# Substitutions in a nanobody against flagellar protein FliT

Target, FliT from a Rhodospirillales bacterium: MLTDLYAQLTRLHGDLQKLVAAPCRDDDAAQLFARIAAIERKIVTFPPETIDDAIIKLQMLRMEAGGDLPDWQRQMLGQVVSVLKREAGSRQPAAT

Starting nanobody (VHH): EVQLVESGGGLVQAGGSLRLSCVASGIDIGMNDLAWYRQPPGNERDWVATIYRRLTAYADSVKGRFTVSRDNAKNTLYLQMNSLEPEDTATYYCWDNFNGIWGQGTLVTVSS

In silico complex, binder last:
């Protein structure tokens, strides 16, 4: 289930932001990165079976690369996501 | 095959700077959780820094002195090391946490 994995990844990113904003143990930071990598491996490895799965993969790319992509690449990715959402008929917001 | 190759190590005086590079082949590093570790002589590998997309994190011992970055066009991970101290002497390894792949290492020696 890619939707659940993406929600977990989003939560772990939030946990990472909190952890690095304050003094933390090096082991805690390293373990959190290992958990993130495990979730990412699952999301990357499992092929999308539905349009919703494809949207999740694209939303992961958009979220993770937001400020790192040139504006034109972000725009193109957003256009593709918008079309896929129309084809799926989905009105559900992405898990954050 | 996936390969990580470190370079840029050498001998430097205390207070000096070095920039390490880790060139990846067989993968696109832009999505991966990549890290620097170091192994001081006679000790275990210690975590140094991680870059994951837009996020960076550092071990307490190197915060403010080391900067990790990447250049996706060159598929390369960097570690800028400033204000080097003798305690920074180690073999530095690039680590791809997603694939579980280590580089061969590059030796950094900081003399007093």
């Amino acid at each position: 289930m890619l939707t659940d994995l993406y929600a977990q990844l989003t939560r772990l990113h939030g946990d990472l932001q909190k952890l690095v904003a304050a003094p933390c143990r090096d082991d805690d930071a390293a373990q959190l990165f290992a958990r993130i990598a495990a979730i990412e491996r699952k999301i990357v490895t499992f092929p999308p079976e539905t349009i919703d799965d494809a949207i999740i993969k694209l939303q992961m790319l958009r979220m993770e690369a937001g400020g790192d992509l040139p504006d034109w690449q972000r725009q193109m990715l957003g256009q593709v996501v918008s079309v896929l959402k129309r084809e799926a008929g989905s009105r559900q917001p992405a898990a954050t | 095959e996936v390969q990580l190759v470190e370079s840029g190590g050498g001998l430097v005086q205390a207070g000096g700077s070095l920039r390490l590079s880790c060139v990846a082949s067989g993968i696109d590093i832009g999505m991966n959780d990549l890290a620097w570790y170091r192994q001081p002589p006679g000790n275990e590998r210690d975590w140094v820094a991680t870059i994951y997309r837009r996020l960076t994190a550092y071990a307490d011992s190197v915060k403010g002195r080391f900067t990790v970055s990447r250049d996706n066009a060159k598929n390369t991970l960097y570690l800028q090391m400033n204000s080097l101290e003798p305690e920074d002497t180690a073999t530095y390894y690039c680590w791809d946490n997603f694939n579980g792949i280590w580089g061969q290492g590059t030796l950094v020696t900081v003399s007093s």

The site is mostly helical, with a hydrophobic patch at target Leu16, Phe33 and Ile36 and charges at Glu40, Arg41 and Glu64. The binder's CDR2 loop covers the patch and reaches the glutamates, CDR3 meets target Arg41 and Val44, and framework Trp47 rests against target Asp26 and Ala29. Numbering is sequential along each chain and follows no antibody scheme.

All structures and outcomes here are computed, not measured in an assay. Each step makes substitutions in the best binder so far, called the parent sequence, and is judged against it.

## Step 1: Tyr52Phe + Phe98His

Once these substitutions are made, the predicted interaction is undermined. In CDR2, Tyr52 hydrogen bonds to target His13 and Glu40, while CDR3's Phe98 lies against target Glu40, Arg41 and Val44. Removing the hydroxyl of one ring or making the other smaller and more polar could each be costly, but the variant has no reliable pose to show which matters.

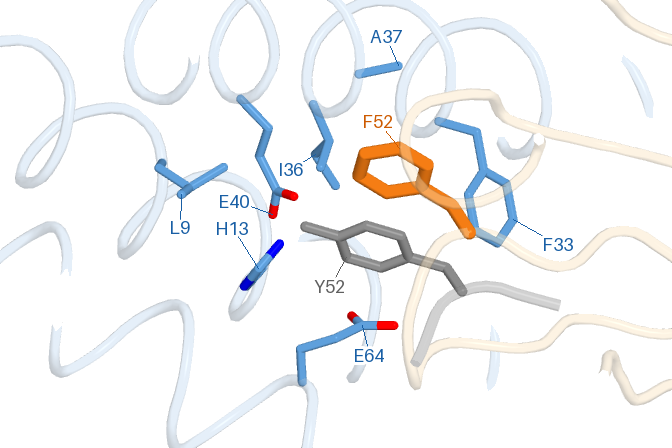
Tyr52Phe, with the old side chain in gray, the new one in orange, and target residues including His13, Phe33 and Glu40 in blue. In every panel, a dashed line is a polar contact in that particular model; only those that persist from model to model count as bonds in the text.

## Step 2: Arg53Asn + Ala59Leu

Predicted binding trails that of the parent sequence. CDR2's Arg53 forms salt bridges with target Glu40 and Glu64, which a short, neutral asparagine cannot reproduce. Binder Ala59 only grazes target Asp26, and leucine adds hydrophobic bulk near that charge. The variant's placement is uncertain, and either change may be responsible.

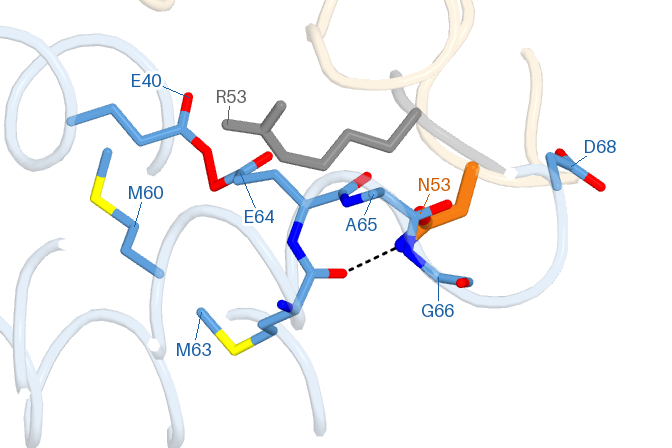
Arg53Asn near target Glu40, Met63 and Glu64.

## Step 3: Asn97Asp + Gly100Gln

In the model, this CDR3 pair appears to leave the nanobody better at binding. Asp97 gives up the asparagine's hydrogen bond to the backbone of target Phe33 and gains a salt bridge with target Arg41. Gln100 leans on the same arginine, where glycine had no lasting contact.

Fuller engagement of this positive residue plausibly explains the gain, although binder Arg53 loses its packing against target Glu64. Both substitutions enter the parent sequence.

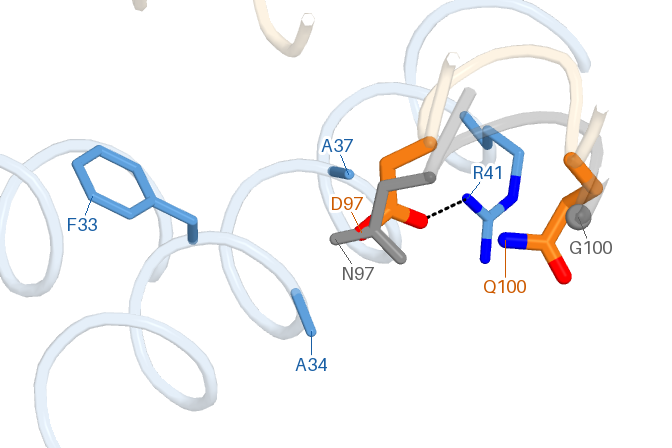
Asn97Asp + Gly100Gln with target Phe33, Ala34, Ala37 and Arg41.

## Step 4: Met31Asn + Asp33Ser + Leu55Thr

This variant is predicted to bind far less avidly than the parent sequence. In CDR1, Met31 has no stable contact, while Asp33 hydrogen bonds to the backbone of target Ala37. CDR2's Leu55 covers target Leu16, Val20 and Phe33. Shorter side chains may sacrifice that bond and hydrophobic cover, but no dependable complex emerges to confirm it.

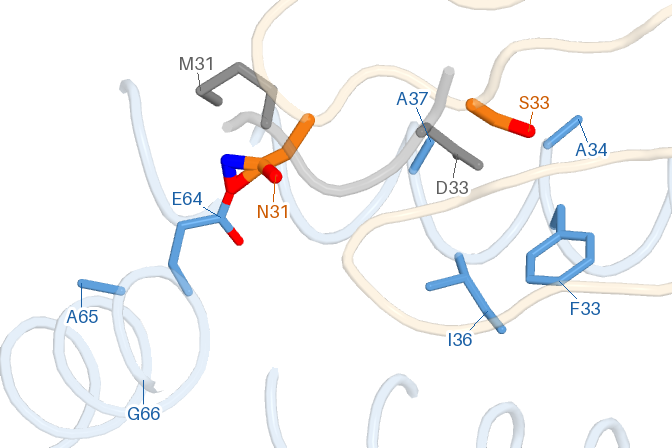
Asp33Ser and Met31Asn near target Phe33, Ala37 and Glu64.

## Step 5: Met31Asn + Arg53Tyr + Leu55Thr

With these substitutions, the computed interaction is severely weakened. Binder Arg53 pairs with target Glu40 and touches Met63. Tyrosine removes that positive charge while threonine trims the hydrophobic side chain at binder position 55. The variant cannot be placed with confidence, so the loss belongs to the combination.

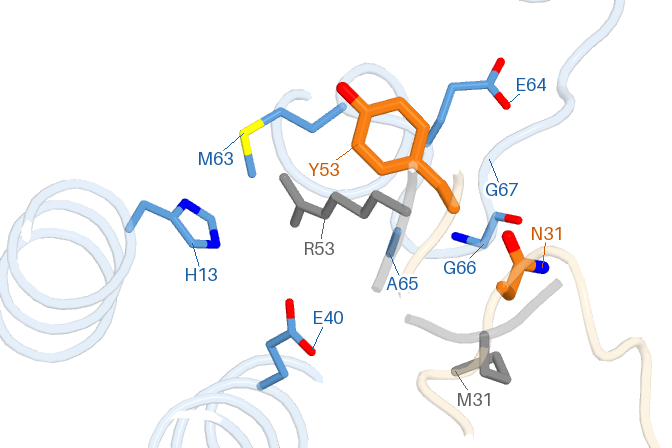
Arg53Tyr and Met31Asn laid onto the parent sequence's pose, near target Glu40, Met63 and Glu64.

## Step 6: Met31Asn + Arg53Tyr

Modelled binding falls far behind that of the parent sequence. Keeping binder Leu55 does not restore a credible pose, so Leu55Thr is not needed for the preceding loss. The missing salt bridge to target Glu40 may matter in this background, though its effect is not separated from that of Met31Asn.

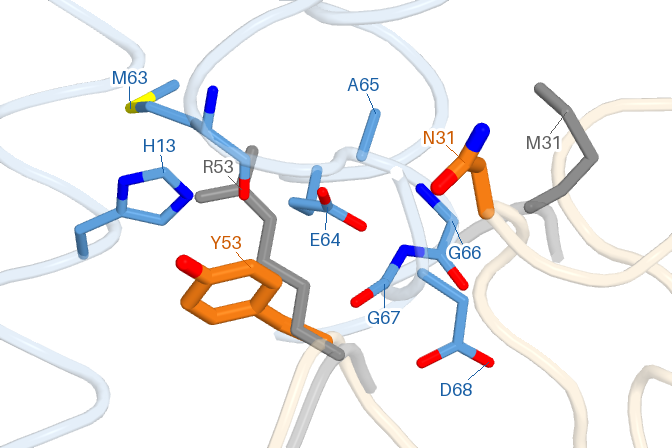
Arg53Tyr + Met31Asn overlaid on the parent sequence's pose, with target His13, Met63 and Glu64.

## Step 7: Tyr52Asp + Arg54Ala + Gln100Pro

In the model, this set leaves the nanobody much worse at binding. Binder Tyr52 nestles among target His13, Leu16, Phe33, Ile36 and Glu40. Aspartate would remove the ring and bring a negative charge toward that glutamate. Binder Arg54 only brushes target Met63 and Gly67, while proline replaces a glutamine touching target Arg41 and constrains CDR3. Losing the ring is a plausible cause, but the bound geometry is unresolved.

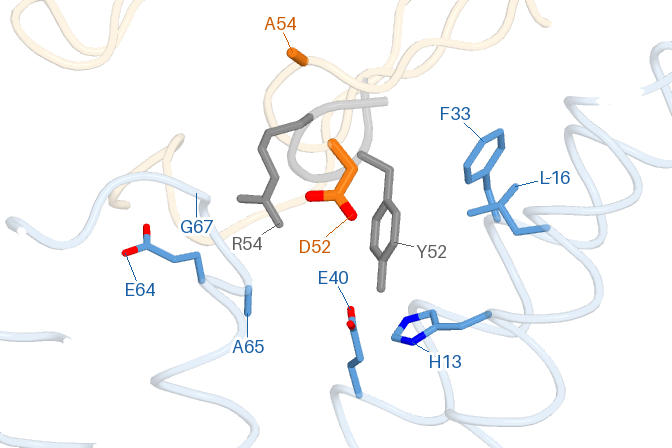
Tyr52Asp and Arg54Ala laid onto the parent sequence's pose, near target His13, Phe33, Glu40 and Gly67.

## Step 8: Asp28Thr + Met31Asn + Asp33Ser

This CDR1 variant is expected to bind more avidly than the parent sequence. Unlike methionine, Asn31 settles against target Glu64, and its amide hydrogen bonds to that residue's backbone. Ser33 drops the bond to target Ala37 and only skims target Phe33, and binder Asp97 also loses contact with that alanine. Binder position 28 makes no steady contact before or after.

The new hydrogen bond may help, as may shedding negative charge near an acidic site. Step 4 shares Met31Asn + Asp33Ser, so the accompanying changes evidently matter. All three substitutions are carried forward.

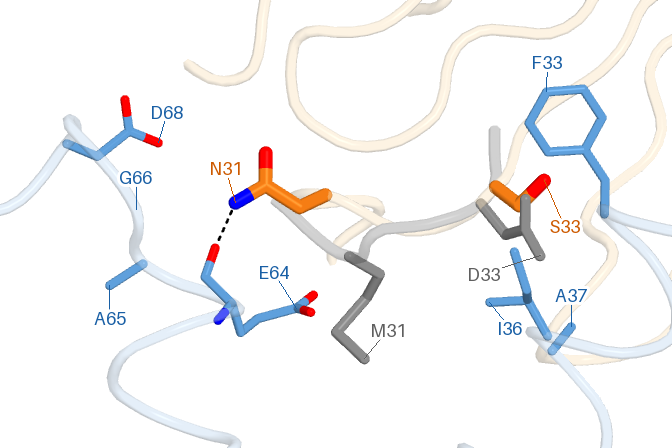
Met31Asn and Asp33Ser with target Phe33, Ala37 and Glu64.

## Step 9: Thr50Ser + Arg53Ser

After these CDR2 substitutions, the predicted interaction is preserved. Ser50 meets target Phe33 as threonine does. Ser53 gives up the arginine's salt bridges to target Glu40 and Glu64 and its contact with Met63, suggesting that these are dispensable in this background. The parent sequence stays unchanged.

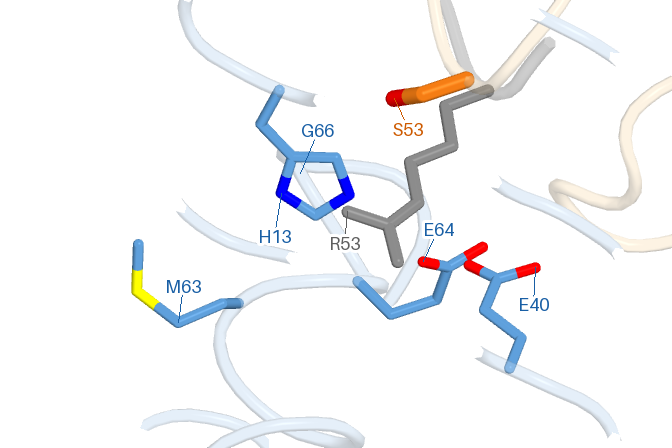
Arg53Ser near target Glu40, Met63 and Glu64.

## Step 10: Asn31Gln + Thr56Ser

Computed binding resembles that of the parent sequence. Binder Gln31 still lies against target Glu64, with a hydrogen bond now made through its own backbone. In CDR2, Ser56 loses only a glancing contact with target Val20. These conservative changes seem tolerated, but neither is adopted.

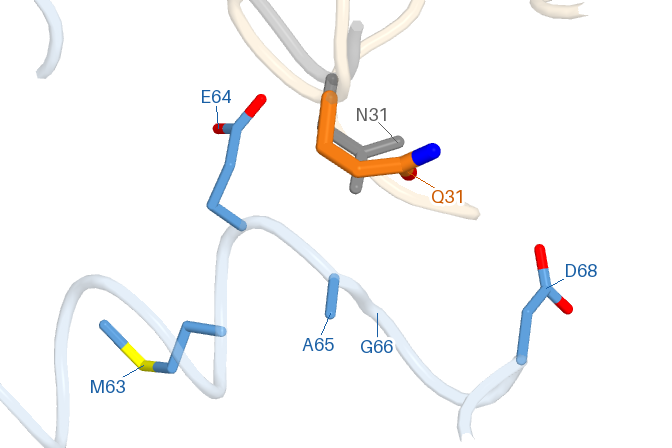
Asn31Gln beside target Met63, Glu64 and Ala65.

## Step 11: Tyr58Asp + Asp97Glu + Phe98Trp

In the model, these substitutions appear to make the nanobody worse at binding. The longer Glu97 reaches target Phe33, Ala34 and Ala37, and Trp98 keeps the phenylalanine's contacts. However, binder Gln100 comes away from target Arg41, and CDR2's Asp58 loses the tyrosine's light touch on target Asp26. Extra bulk may disturb the fit of CDR3, or the added acid may be repelled by that aspartate.

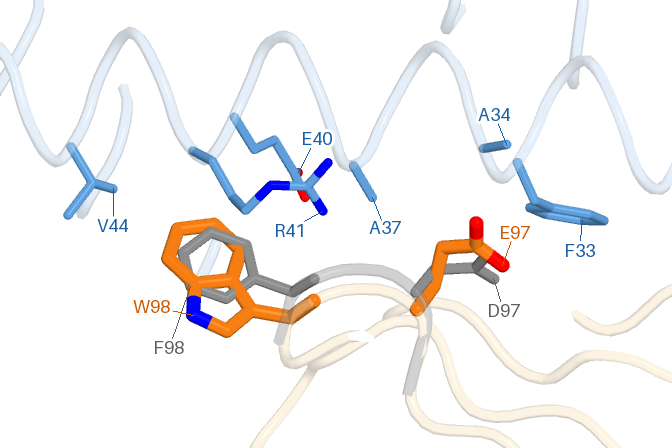
Phe98Trp and Asp97Glu with target Phe33, Ala37, Arg41 and Val44.

## Step 12: Arg53Tyr + Leu55Thr

This variant is predicted to bind more avidly than the parent sequence. Tyr53 trades the salt bridges for packing against target Met63 and Glu64, whose nonpolar portions can suit an aromatic ring. Thr55 keeps contact with target Leu16 but releases Val20 and Phe33, so contacts alone do not fully explain the gain. Both substitutions are kept.

This sequence differs from the poorly rated step 5 variant only by Asp28Thr + Asp33Ser, which suggests that CDR1 influences what CDR2 can accept.

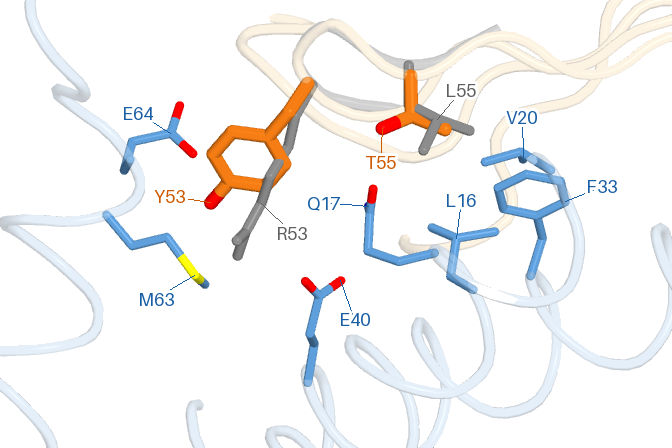
Arg53Tyr + Leu55Thr with target Leu16, Val20, Met63 and Glu64.

## Step 13: Tyr58Gln + Ala59Gly

Once this pair is introduced, the modelled interaction remains about the same. Both original CDR2 residues make only marginal contact with target Asp26, which Gln58 loses and Gly59 retains. This edge seems to contribute little, and the parent sequence stands.

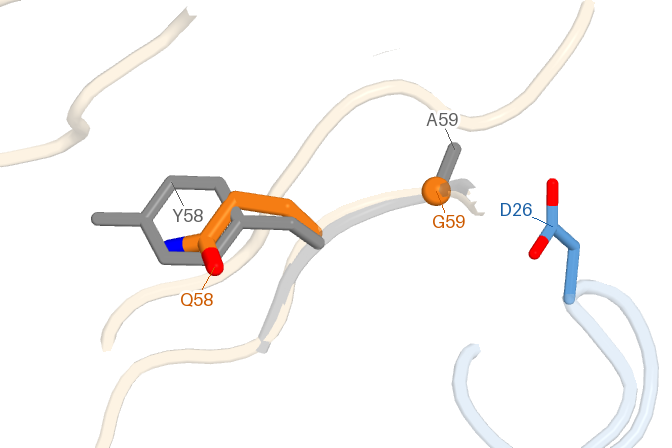
Tyr58Gln + Ala59Gly beside target Asp26.

## Step 14: Tyr52Phe + Asp97Phe + Phe98Gly

Predicted binding lags far behind that of the parent sequence. Phe52 lacks the hydroxyl for bonding to target His13 and Glu40, Phe97 removes a negative charge near target Arg41, and Gly98 has no side chain to cover target Glu40, Arg41 and Val44. Any of these could contribute, and no trustworthy pose distinguishes them.

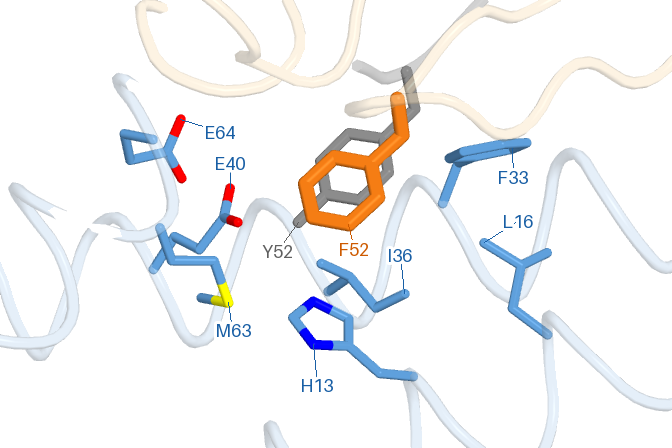
Tyr52Phe among target His13, Leu16, Phe33, Ile36 and Glu40.

## Step 15: Asn31His + Ser33Arg

In the model, this CDR1 pair leaves the nanobody far poorer at binding. Histidine replaces the amide that bonds to the backbone of target Glu64. Arginine puts a long, charged side chain where serine just reaches target Phe33. Crowding or lost hydrogen bonding is plausible, though the variant has no well-defined placement.

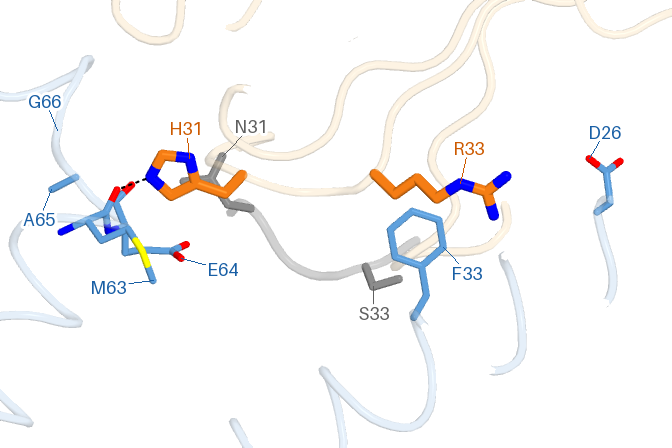
Asn31His + Ser33Arg near target Asp26, Phe33 and Glu64.

## Step 16: Gly30His + Phe98Trp

This variant is expected to bind much less avidly than the parent sequence. Trp98 still touches target Arg41 and Val44, but loses contact with Glu40 and the backbone hydrogen bond to Arg41. In CDR1, His30 loses glycine's faint contact with target Glu64, and binder Asn31 no longer bonds to that glutamate through its own backbone.

Binder Asp97 gains a salt bridge to target Arg41 and contact with Ala37, without making up the difference. The larger residues may shift both loops.

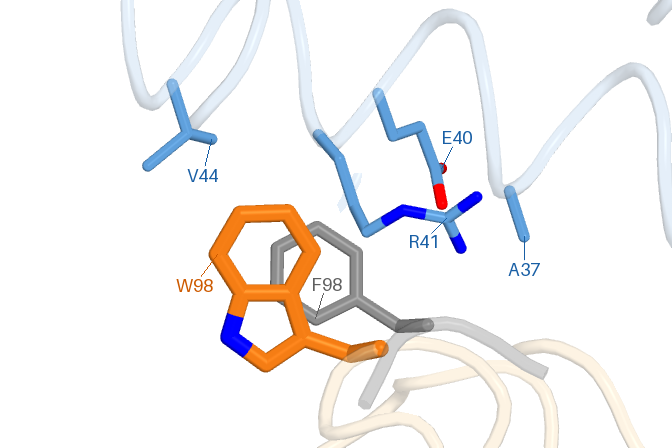
Phe98Trp with target Ala37, Glu40, Arg41 and Val44.

## Step 17: Tyr52Val + Tyr58Thr

With these substitutions, the predicted interaction is greatly undermined. Valine can neither span the hydrophobic patch as binder Tyr52 does nor hydrogen bond to target His13 and Glu40. Binder Tyr58 is peripheral, and its replacement in step 13 is tolerated. Tyr52Val is therefore the likelier cause, although no reliable pose confirms this.

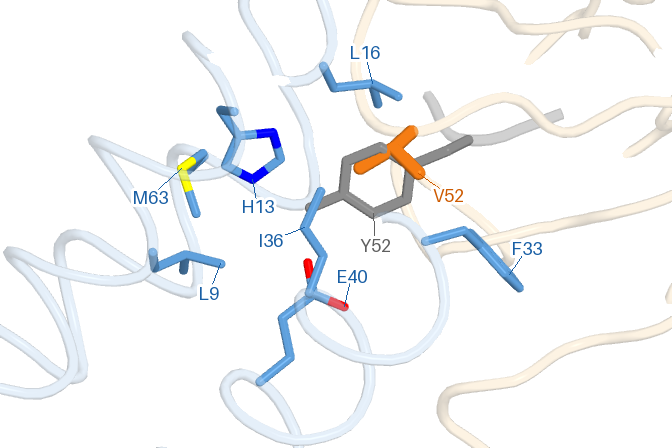
Tyr52Val among target His13, Leu16, Phe33 and Glu40.

## The resulting design and what the predictions favor

The best design overall comes from step 12: EVQLVESGGGLVQAGGSLRLSCVASGITIGNNSLAWYRQPPGNERDWVATIYYRTTAYADSVKGRFTVSRDNAKNTLYLQMNSLEPEDTATYYCWDDFNQIWGQGTLVTVSS

It carries Asp28Thr + Met31Asn + Asp33Ser + Arg53Tyr + Leu55Thr + Asn97Asp + Gly100Gln. Its predicted binding is far better than that of the starting nanobody, and its interface is modelled with moderate confidence.

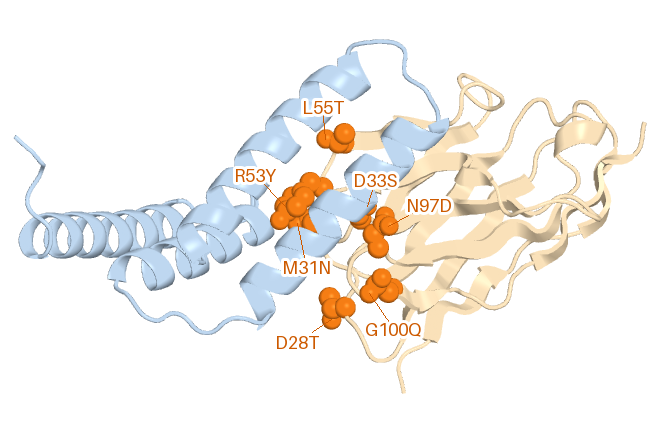
The whole final complex, with the target in pale blue, the binder in pale orange and side chains that differ from the start as orange spheres.

The predictions favor an interface built around binder Tyr52 and Phe98. Tyr52 offers a ring to target Leu16, Phe33 and Ile36 and a hydroxyl to His13 and Glu40, while Phe98 covers target Glu40, Arg41 and Val44. Every variant replacing either fares worse, though always alongside other substitutions. Binder Thr50 and Ala57 add small side chains against target Phe33, and framework Trp47 covers target Asp26, Ala29 and Ala30.

Near target Arg41, the favored pair is binder Asp97 and Gln100, although the salt bridge is absent from the final model. Near target Met63 and Glu64, the predictions favor an amide at binder position 31, and Tyr53 together with Thr55 once Thr28 and the small Ser33 are present. Binder positions 56, 58 and 59 tolerate some change.

The predictions argue against removing the ring or hydroxyl at binder position 52, and against combinations that resize position 98 or add bulk at 30 or 33. They also support retesting rejected substitutions after another loop changes, since the same residues can fare very differently in a new background.